Target: type I-MYXAN CRISPR-associated protein Cas6/Cmx6 from unclassified Nostoc, of which the sequence shown may be one domain.

Target sequence: MDLIFNLIGETVPLDHGHELFSAIAHFEPELHKLNTVGIHTIVGIPKEGVIQLTKNSRLRIRLPVDQVRLVYPLAGKSLKIGKHTIRLGIPEIYLLEPAERLRSRIVIIQGYQEPGC

Starting binder: MRVELFNSNDEFVDSADDFTSVRKDPNHAHVTVYAGDRILFSYVNNGKPGARITARREGDTLTVRITLP

Every structure and every change in binding described here was computed; none was measured in an experiment.

## Mutant 1: N9Q

The edit N9Q, in a binder loop, was predicted to stabilize the complex, and the mutant ranked better than the starting binder. N9 had made only slight contact with the target's T36. Q9 packed against that same residue, and the modelled pose shifted a little as a whole. Asparagine and glutamine carry the same polar amide group, but glutamine's side chain is longer. The extra reach probably let the binder cover T36 more fully without changing the character of the contact. N9Q was carried forward and became part of the working design.

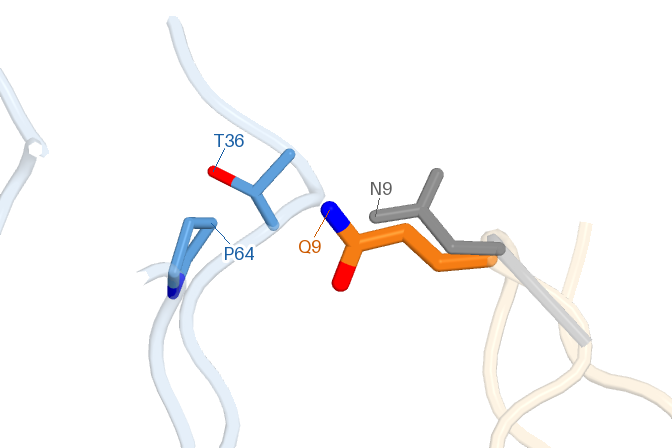
Close-up of N9Q beside target residues T36 and P64, with the old side chain in gray, the new one in orange and the target in blue. In every panel, a dashed line is a polar contact in that particular model; the description keeps to bonds found in a majority of the models.

## Mutant 2: S42E

The edit S42E fell on strand 5 of the binder, and computed binding went down by a large margin. In the working design, S42 packed against the target's T41 and was tied to it by a hydrogen bond between the two backbones. With E42 the modelling no longer settled on a dependable placement of the binder, so no new contacts can be described. Serine is small and neutral, whereas glutamate is larger and negatively charged. A likely reading is that this closely paired stretch had little tolerance for the added bulk and charge. The working design kept S42.

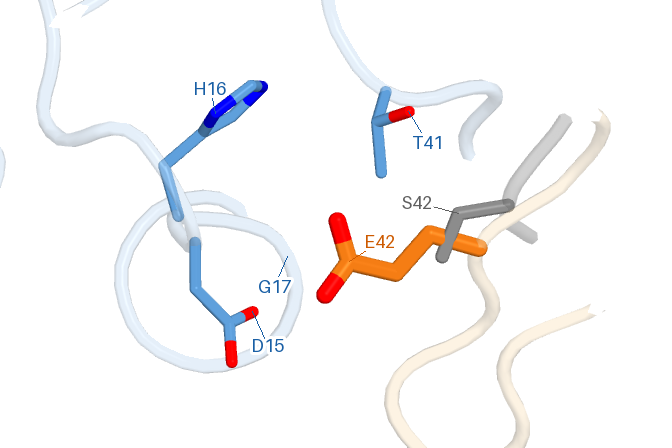
S42E laid onto the earlier pose, with target residues D15, H16, G17 and T41.

## Mutant 3: S42D

At the same position, the edit S42D was also predicted to destabilize the complex strongly. The starting point was unchanged: S42 lay against the target's T41, with a hydrogen bond from backbone to backbone. Once D42 was in place, the predicted pose became unreliable. Aspartate is shorter than glutamate but carries the same negative charge, so trimming the acidic side chain did not rescue the prediction. The charge is therefore a plausible part of the problem, although size was not ruled out, since aspartate is still larger than serine. The working design remained the one carrying N9Q alone.

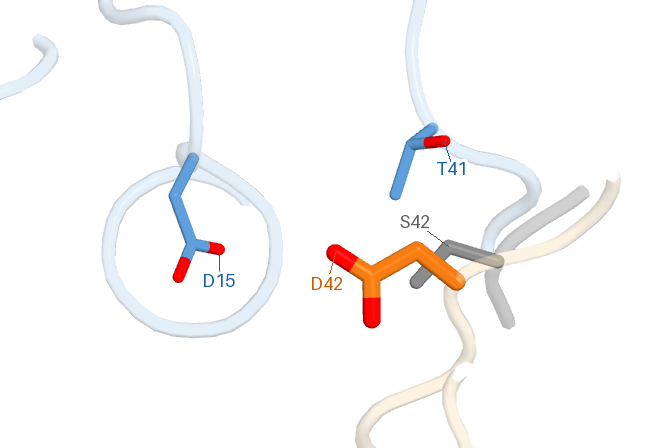
S42D laid onto the earlier pose, with target residues D15 and T41.

## Mutant 4: Y43L

Next along strand 5, the edit Y43L ranked far worse than the working design. Y43 had packed across the target's G38, I39 and H40 and had also reached R62. That surface is mixed, with a nonpolar isoleucine lying among polar and charged neighbors. L43 left the model without a trustworthy pose, so what became of each contact is unknown. Leucine is nonpolar and lacks tyrosine's hydroxyl group as well as its aromatic ring. The loss of all side-chain polarity beside H40 and R62 may have contributed to the drop. Y43 was retained.

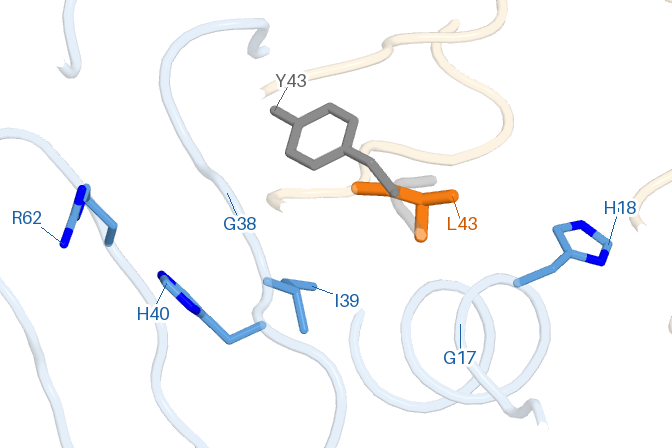
Close-up of Y43L with target residues G17, H18, G38, I39, H40 and R62.

## Mutant 5: H30T

The edit H30T, on strand 4 of the binder, sent computed binding down sharply. H30 had only grazed the target, coming near D15, G17 and H18 without a substantial contact to any of them. T30 gave no pose that could be relied on. Threonine is smaller than histidine and has no aromatic ring, so it would be expected to fill less of the space near these residues. Even so, such light contacts do not account for the size of the predicted loss. H30 stayed in the working design.

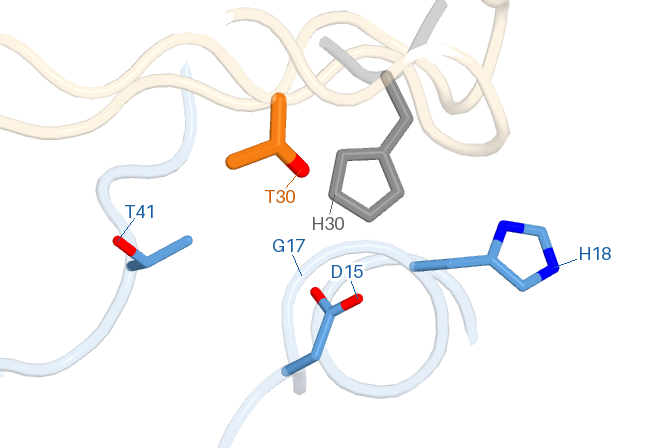
Close-up of H30T with target residues D15, G17, H18 and T41.

## Mutant 6: N7D

The edit N7D, in a loop near the start of the binder, ranked worse than the working design. Before the edit, N7 made slight contact with the target's R62. Afterwards, D7 formed a salt bridge with that arginine, an attraction between opposite charges that would ordinarily be expected to help. The whole pose shifted as well, and the predicted outcome was still a plain loss. The contacts do not show what offset the new salt bridge. The case is a useful caution: a favorable-looking pair can appear in a model while the complex as a whole is predicted to be weaker. N7 was kept.

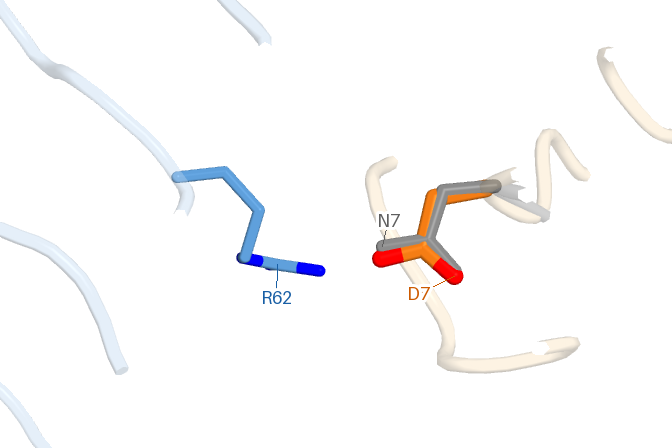
N7D with the old binder laid onto the new pose, beside target residue R62.

## Mutant 7: S42G

The edit S42G returned to strand 5, and this mutant was predicted to stabilize the complex relative to the working design. The backbone-to-backbone hydrogen bond with the target's T41 was preserved, and the backbone of G42 made a further hydrogen bond to T41. The serine side chain's packing on T41 was gone, and the pose shifted. Glycine has no side chain beyond a hydrogen atom, so the position appears to work through its backbone and not through a side-chain contact. That reading also fits the poor predictions for the larger, charged E42 and D42. The working design now carried N9Q/S42G.

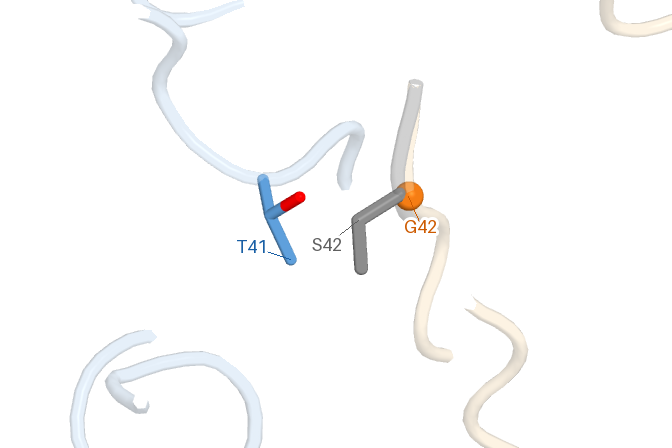
S42G with the old binder laid onto the new pose, beside target residue T41.

## Mutant 8: S21F

The edit S21F, on strand 3 of the binder, was predicted to destabilize the complex by a large margin. S21 had no lasting contact with the target, so there was no established interaction to lose. With F21, the model failed to converge on a dependable pose. The edit exchanged a small polar side chain for a large, nonpolar aromatic one. That is a drastic change in both size and polarity, but the contacts do not reveal how it disturbed the complex. S21 was left in place, and the working design did not change.

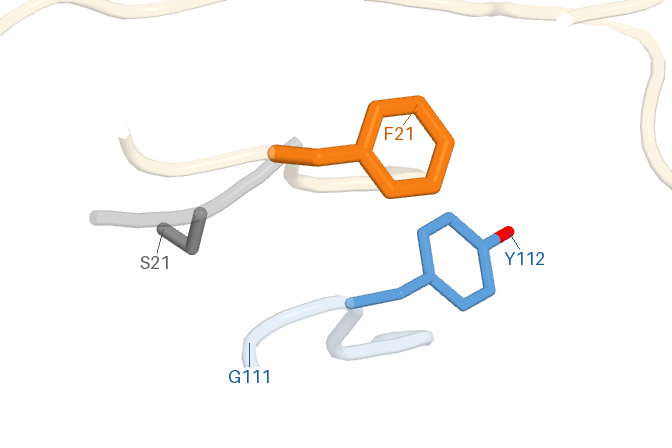
S21F laid onto the earlier pose, with target residues G111 and Y112.

## Mutant 9: A35R

The edit A35R, on strand 4, left computed binding about level with the working design. Neither A35 nor R35 held a steady contact with the target, even though the edit brought in a long, positively charged side chain. The pose did shift, and elsewhere the binder's F12 came to pack against the target's R103. That gain was not accompanied by a better ranking. With the edited residue itself making no contact, the near-neutral result is unsurprising. The edit was not carried forward.

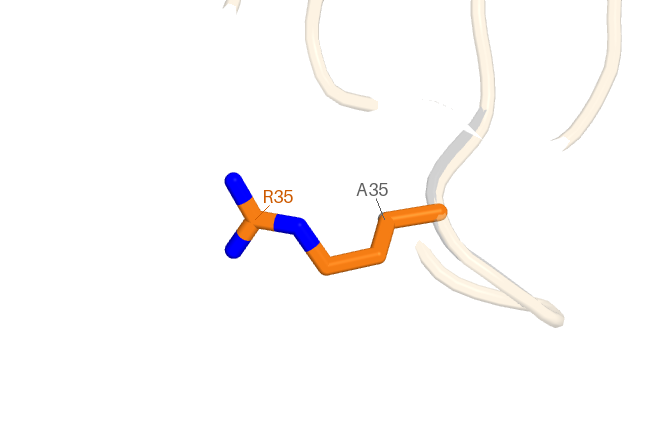
A35R with the old binder laid onto the new pose; no target residue lies close enough to be drawn.

## Mutant 10: Y43Q

The edit Y43Q ranked far better than the working design. Y43 had packed on the target's G38, I39, H40 and R62. Q43 kept its packing on G38, I39 and H40, gave up R62, and gained a hydrogen bond to H40. Glutamine is polar and uncharged, and it seems to suit this mixed surface because it can lie along the strand while also bonding to the histidine. Y43L, which offered no polar group here, had been predicted to do much worse.

The surroundings changed too. The binder's H30 now packed on G17, and its D37 and R38 packed on P46, while H28 lost its hydrogen bond to H18. The large gain therefore cannot be assigned to the H40 bond alone. The working design became N9Q/S42G/Y43Q.

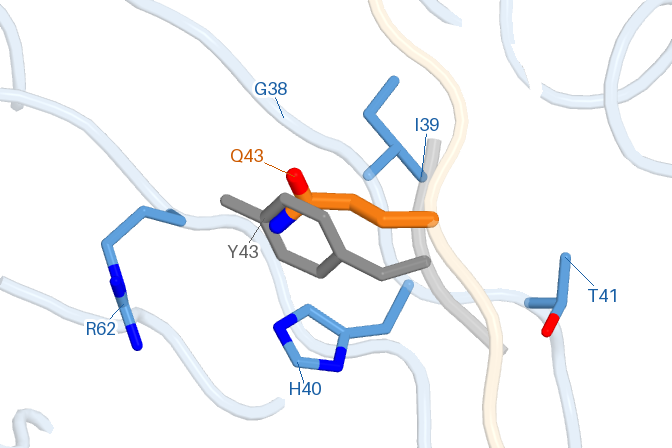
Close-up of Y43Q with target residues G38, I39, H40, T41 and R62.

## Mutant 11: P69G

The edit P69G changed the last residue of the binder, which lies in a loop, and computed binding dropped steeply. The backbone of P69 had made a hydrogen bond to the target's N35. G69 held no steady contact with the target at all. Losing this anchor is consistent with the direction of the prediction, though a single hydrogen bond may not explain so large a fall. The working design kept P69.

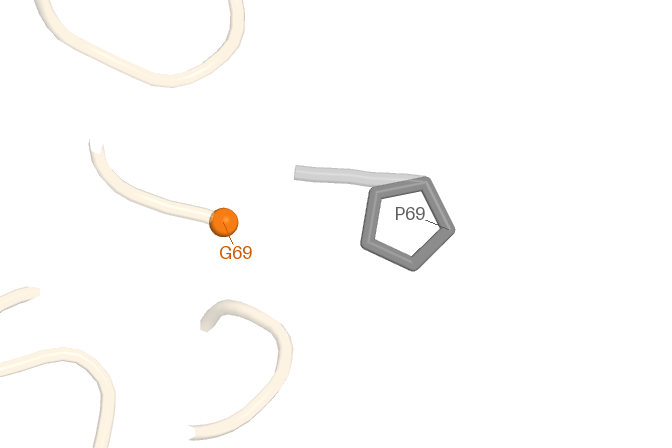
P69G with the old binder laid onto the new pose; no target residue lies close enough to be drawn.

## Mutant 12: R2K

The edit R2K, on strand 1, made almost no difference to the ranking. R2 sat close to the target's R103, which places two positive charges near each other, normally an unfavorable arrangement. K2 no longer had a steady contact there, and the binder's N46 gained a side-chain hydrogen bond to the backbone of the target's L31. Neither change moved the prediction noticeably. Because lysine is also positively charged, this mutant does not show what removing the charge would do. R2 was retained.

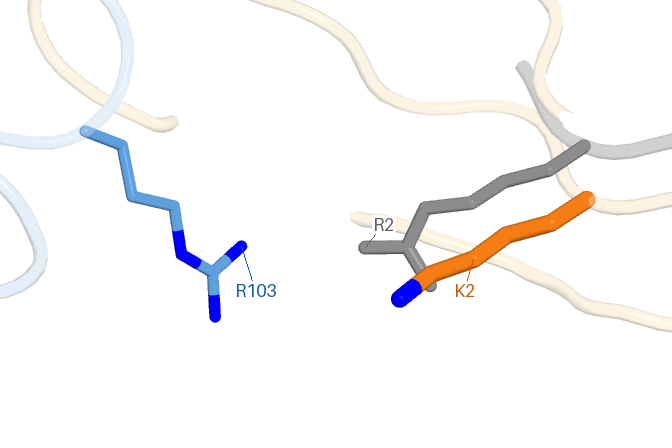
Close-up of R2K beside target residue R103.

## Mutant 13: P69N

The edit P69N was predicted to destabilize the complex strongly. The backbone of P69 again provided a hydrogen bond to the target's N35 in the working design. With N69 the binder could not be placed reliably, so the fate of that bond is unknown. Asparagine brings a polar side chain, yet that polarity did not make up for the loss of proline. Both replacements tried here ranked far worse, which suggests that proline itself matters, but the contacts do not establish why. P69 stayed.

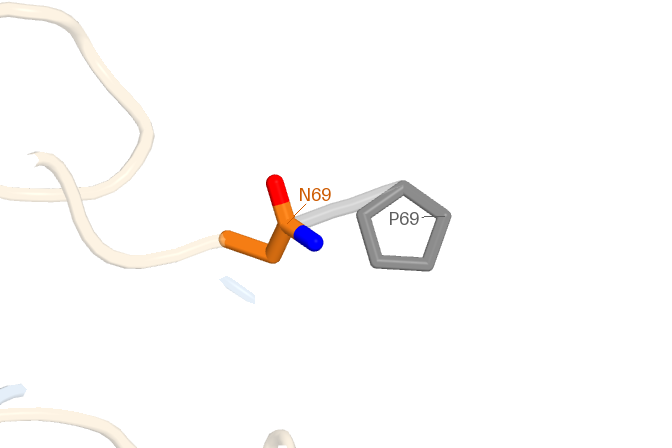
P69N laid onto the earlier pose; no target residue lies close enough to be drawn.

## Mutant 14: R23H

The edit R23H, on strand 3, ranked about the same as the working design. R23 had formed a salt bridge with the target's D15, and H23 made no steady contact in its place. Histidine is shorter than arginine and less reliably charged, so the loss of the pairing is understandable. The binder's N46 also gained a hydrogen bond to the backbone of L31, which may or may not have compensated. The salt bridge, at least, appeared dispensable in this setting. The working design retained R23.

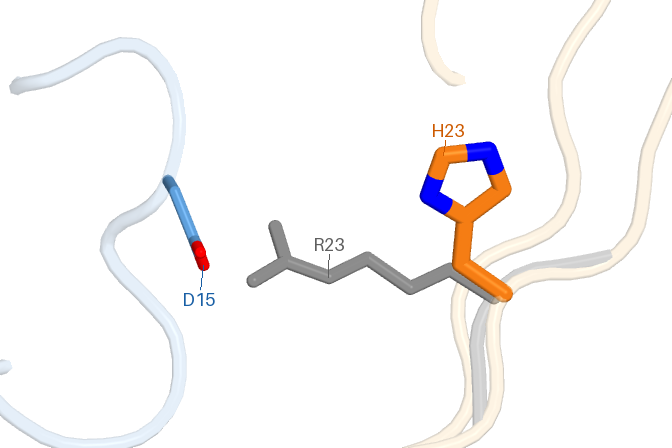
Close-up of R23H beside target residue D15.

## Mutant 15: D10G

The edit D10G, in the loop next to Q9, left the predicted binding essentially unchanged. The backbone of D10 had made a hydrogen bond to the target's S104. G10 lost it and only skimmed R101. Once more, N46 picked up a hydrogen bond to the backbone of L31. Removing the negatively charged side chain and losing the S104 bond together carried little predicted cost, so neither looked critical here. D10 was kept.

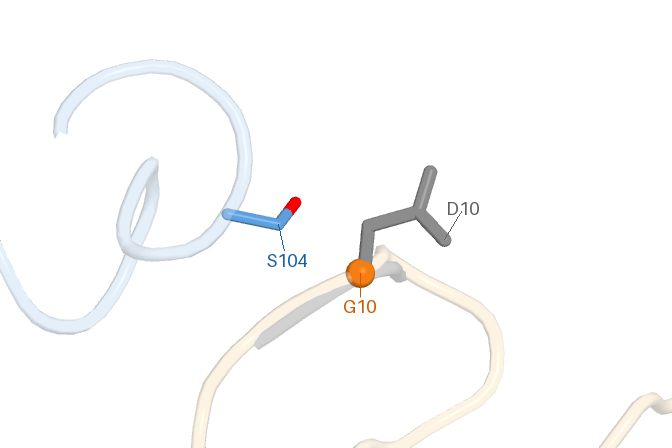
Close-up of D10G beside target residue S104.

## Mutant 16: E4H

The edit E4H, on strand 1, ranked far worse than the working design. E4 had no steady contact with the target, and H4 yielded no dependable pose. The edit replaced a negatively charged side chain with an aromatic one that is usually neutral or partly positive. The contacts offer no explanation for so large a predicted loss. E4 remained.

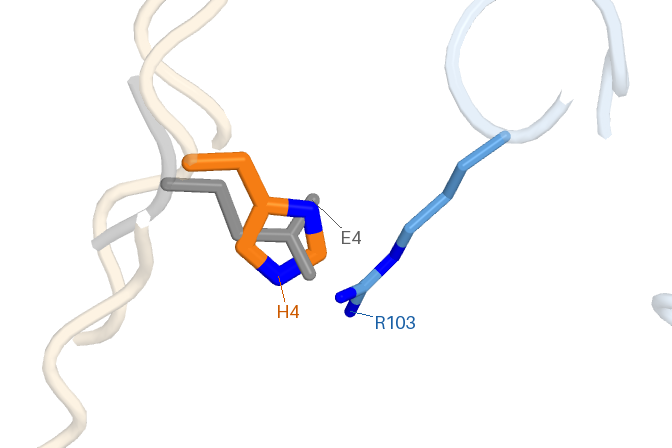
E4H laid onto the earlier pose, with target residue R103.

## The best design

The best-ranked design overall carried N9Q/S42G/Y43Q. It was predicted to bind far better than the starting binder, with a confidently modelled interface.

Final binder: MRVELFNSQDEFVDSADDFTSVRKDPNHAHVTVYAGDRILFGQVNNGKPGARITARREGDTLTVRITLP

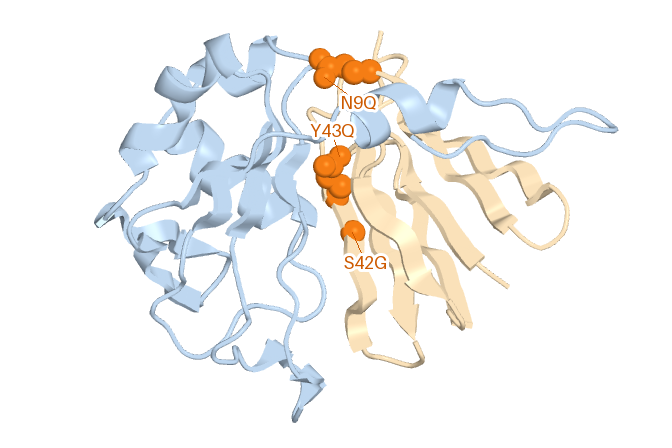
The whole final complex, with the target in pale blue, the binder in pale orange and the side chains that differ from the start shown as orange spheres.

## What this target wants from a binder

The predictions favor a binder that lays its strand 5 along the target's G38 to T41 stretch. At position 42, a residue with little or no side chain is preferred: glycine ranked above serine, and both acidic residues ranked far below it. At position 43, the target favors a polar, uncharged side chain that can pack on G38, I39 and H40 and hydrogen bond to H40. Glutamine did this best, tyrosine was workable and leucine was strongly disfavored. Beside them, V44 packs on G17, F21 and I39, although no alternative was tried there.

Around the target's L31 to N35, backbone hydrogen bonds are available. The side chains of the binder's N46 and K48 use them in the final model, and the backbone of P69 bonds to N35. Proline at position 69 is best kept, since glycine and asparagine both ranked far worse. At position 9, a longer amide side chain that covers T36 is favored over a shorter one.

Charge needs more care. The target's R62 is paired with the binder's E11 in the final model, but adding an acid at position 7 was predicted to hurt despite its salt bridge to R62. The pairing of R23 with D15 and the D10 backbone bond to S104 both seemed expendable. H30, S21 and E4 are best left alone: each was tested with only one replacement, and each replacement ranked far worse for reasons the contacts do not settle.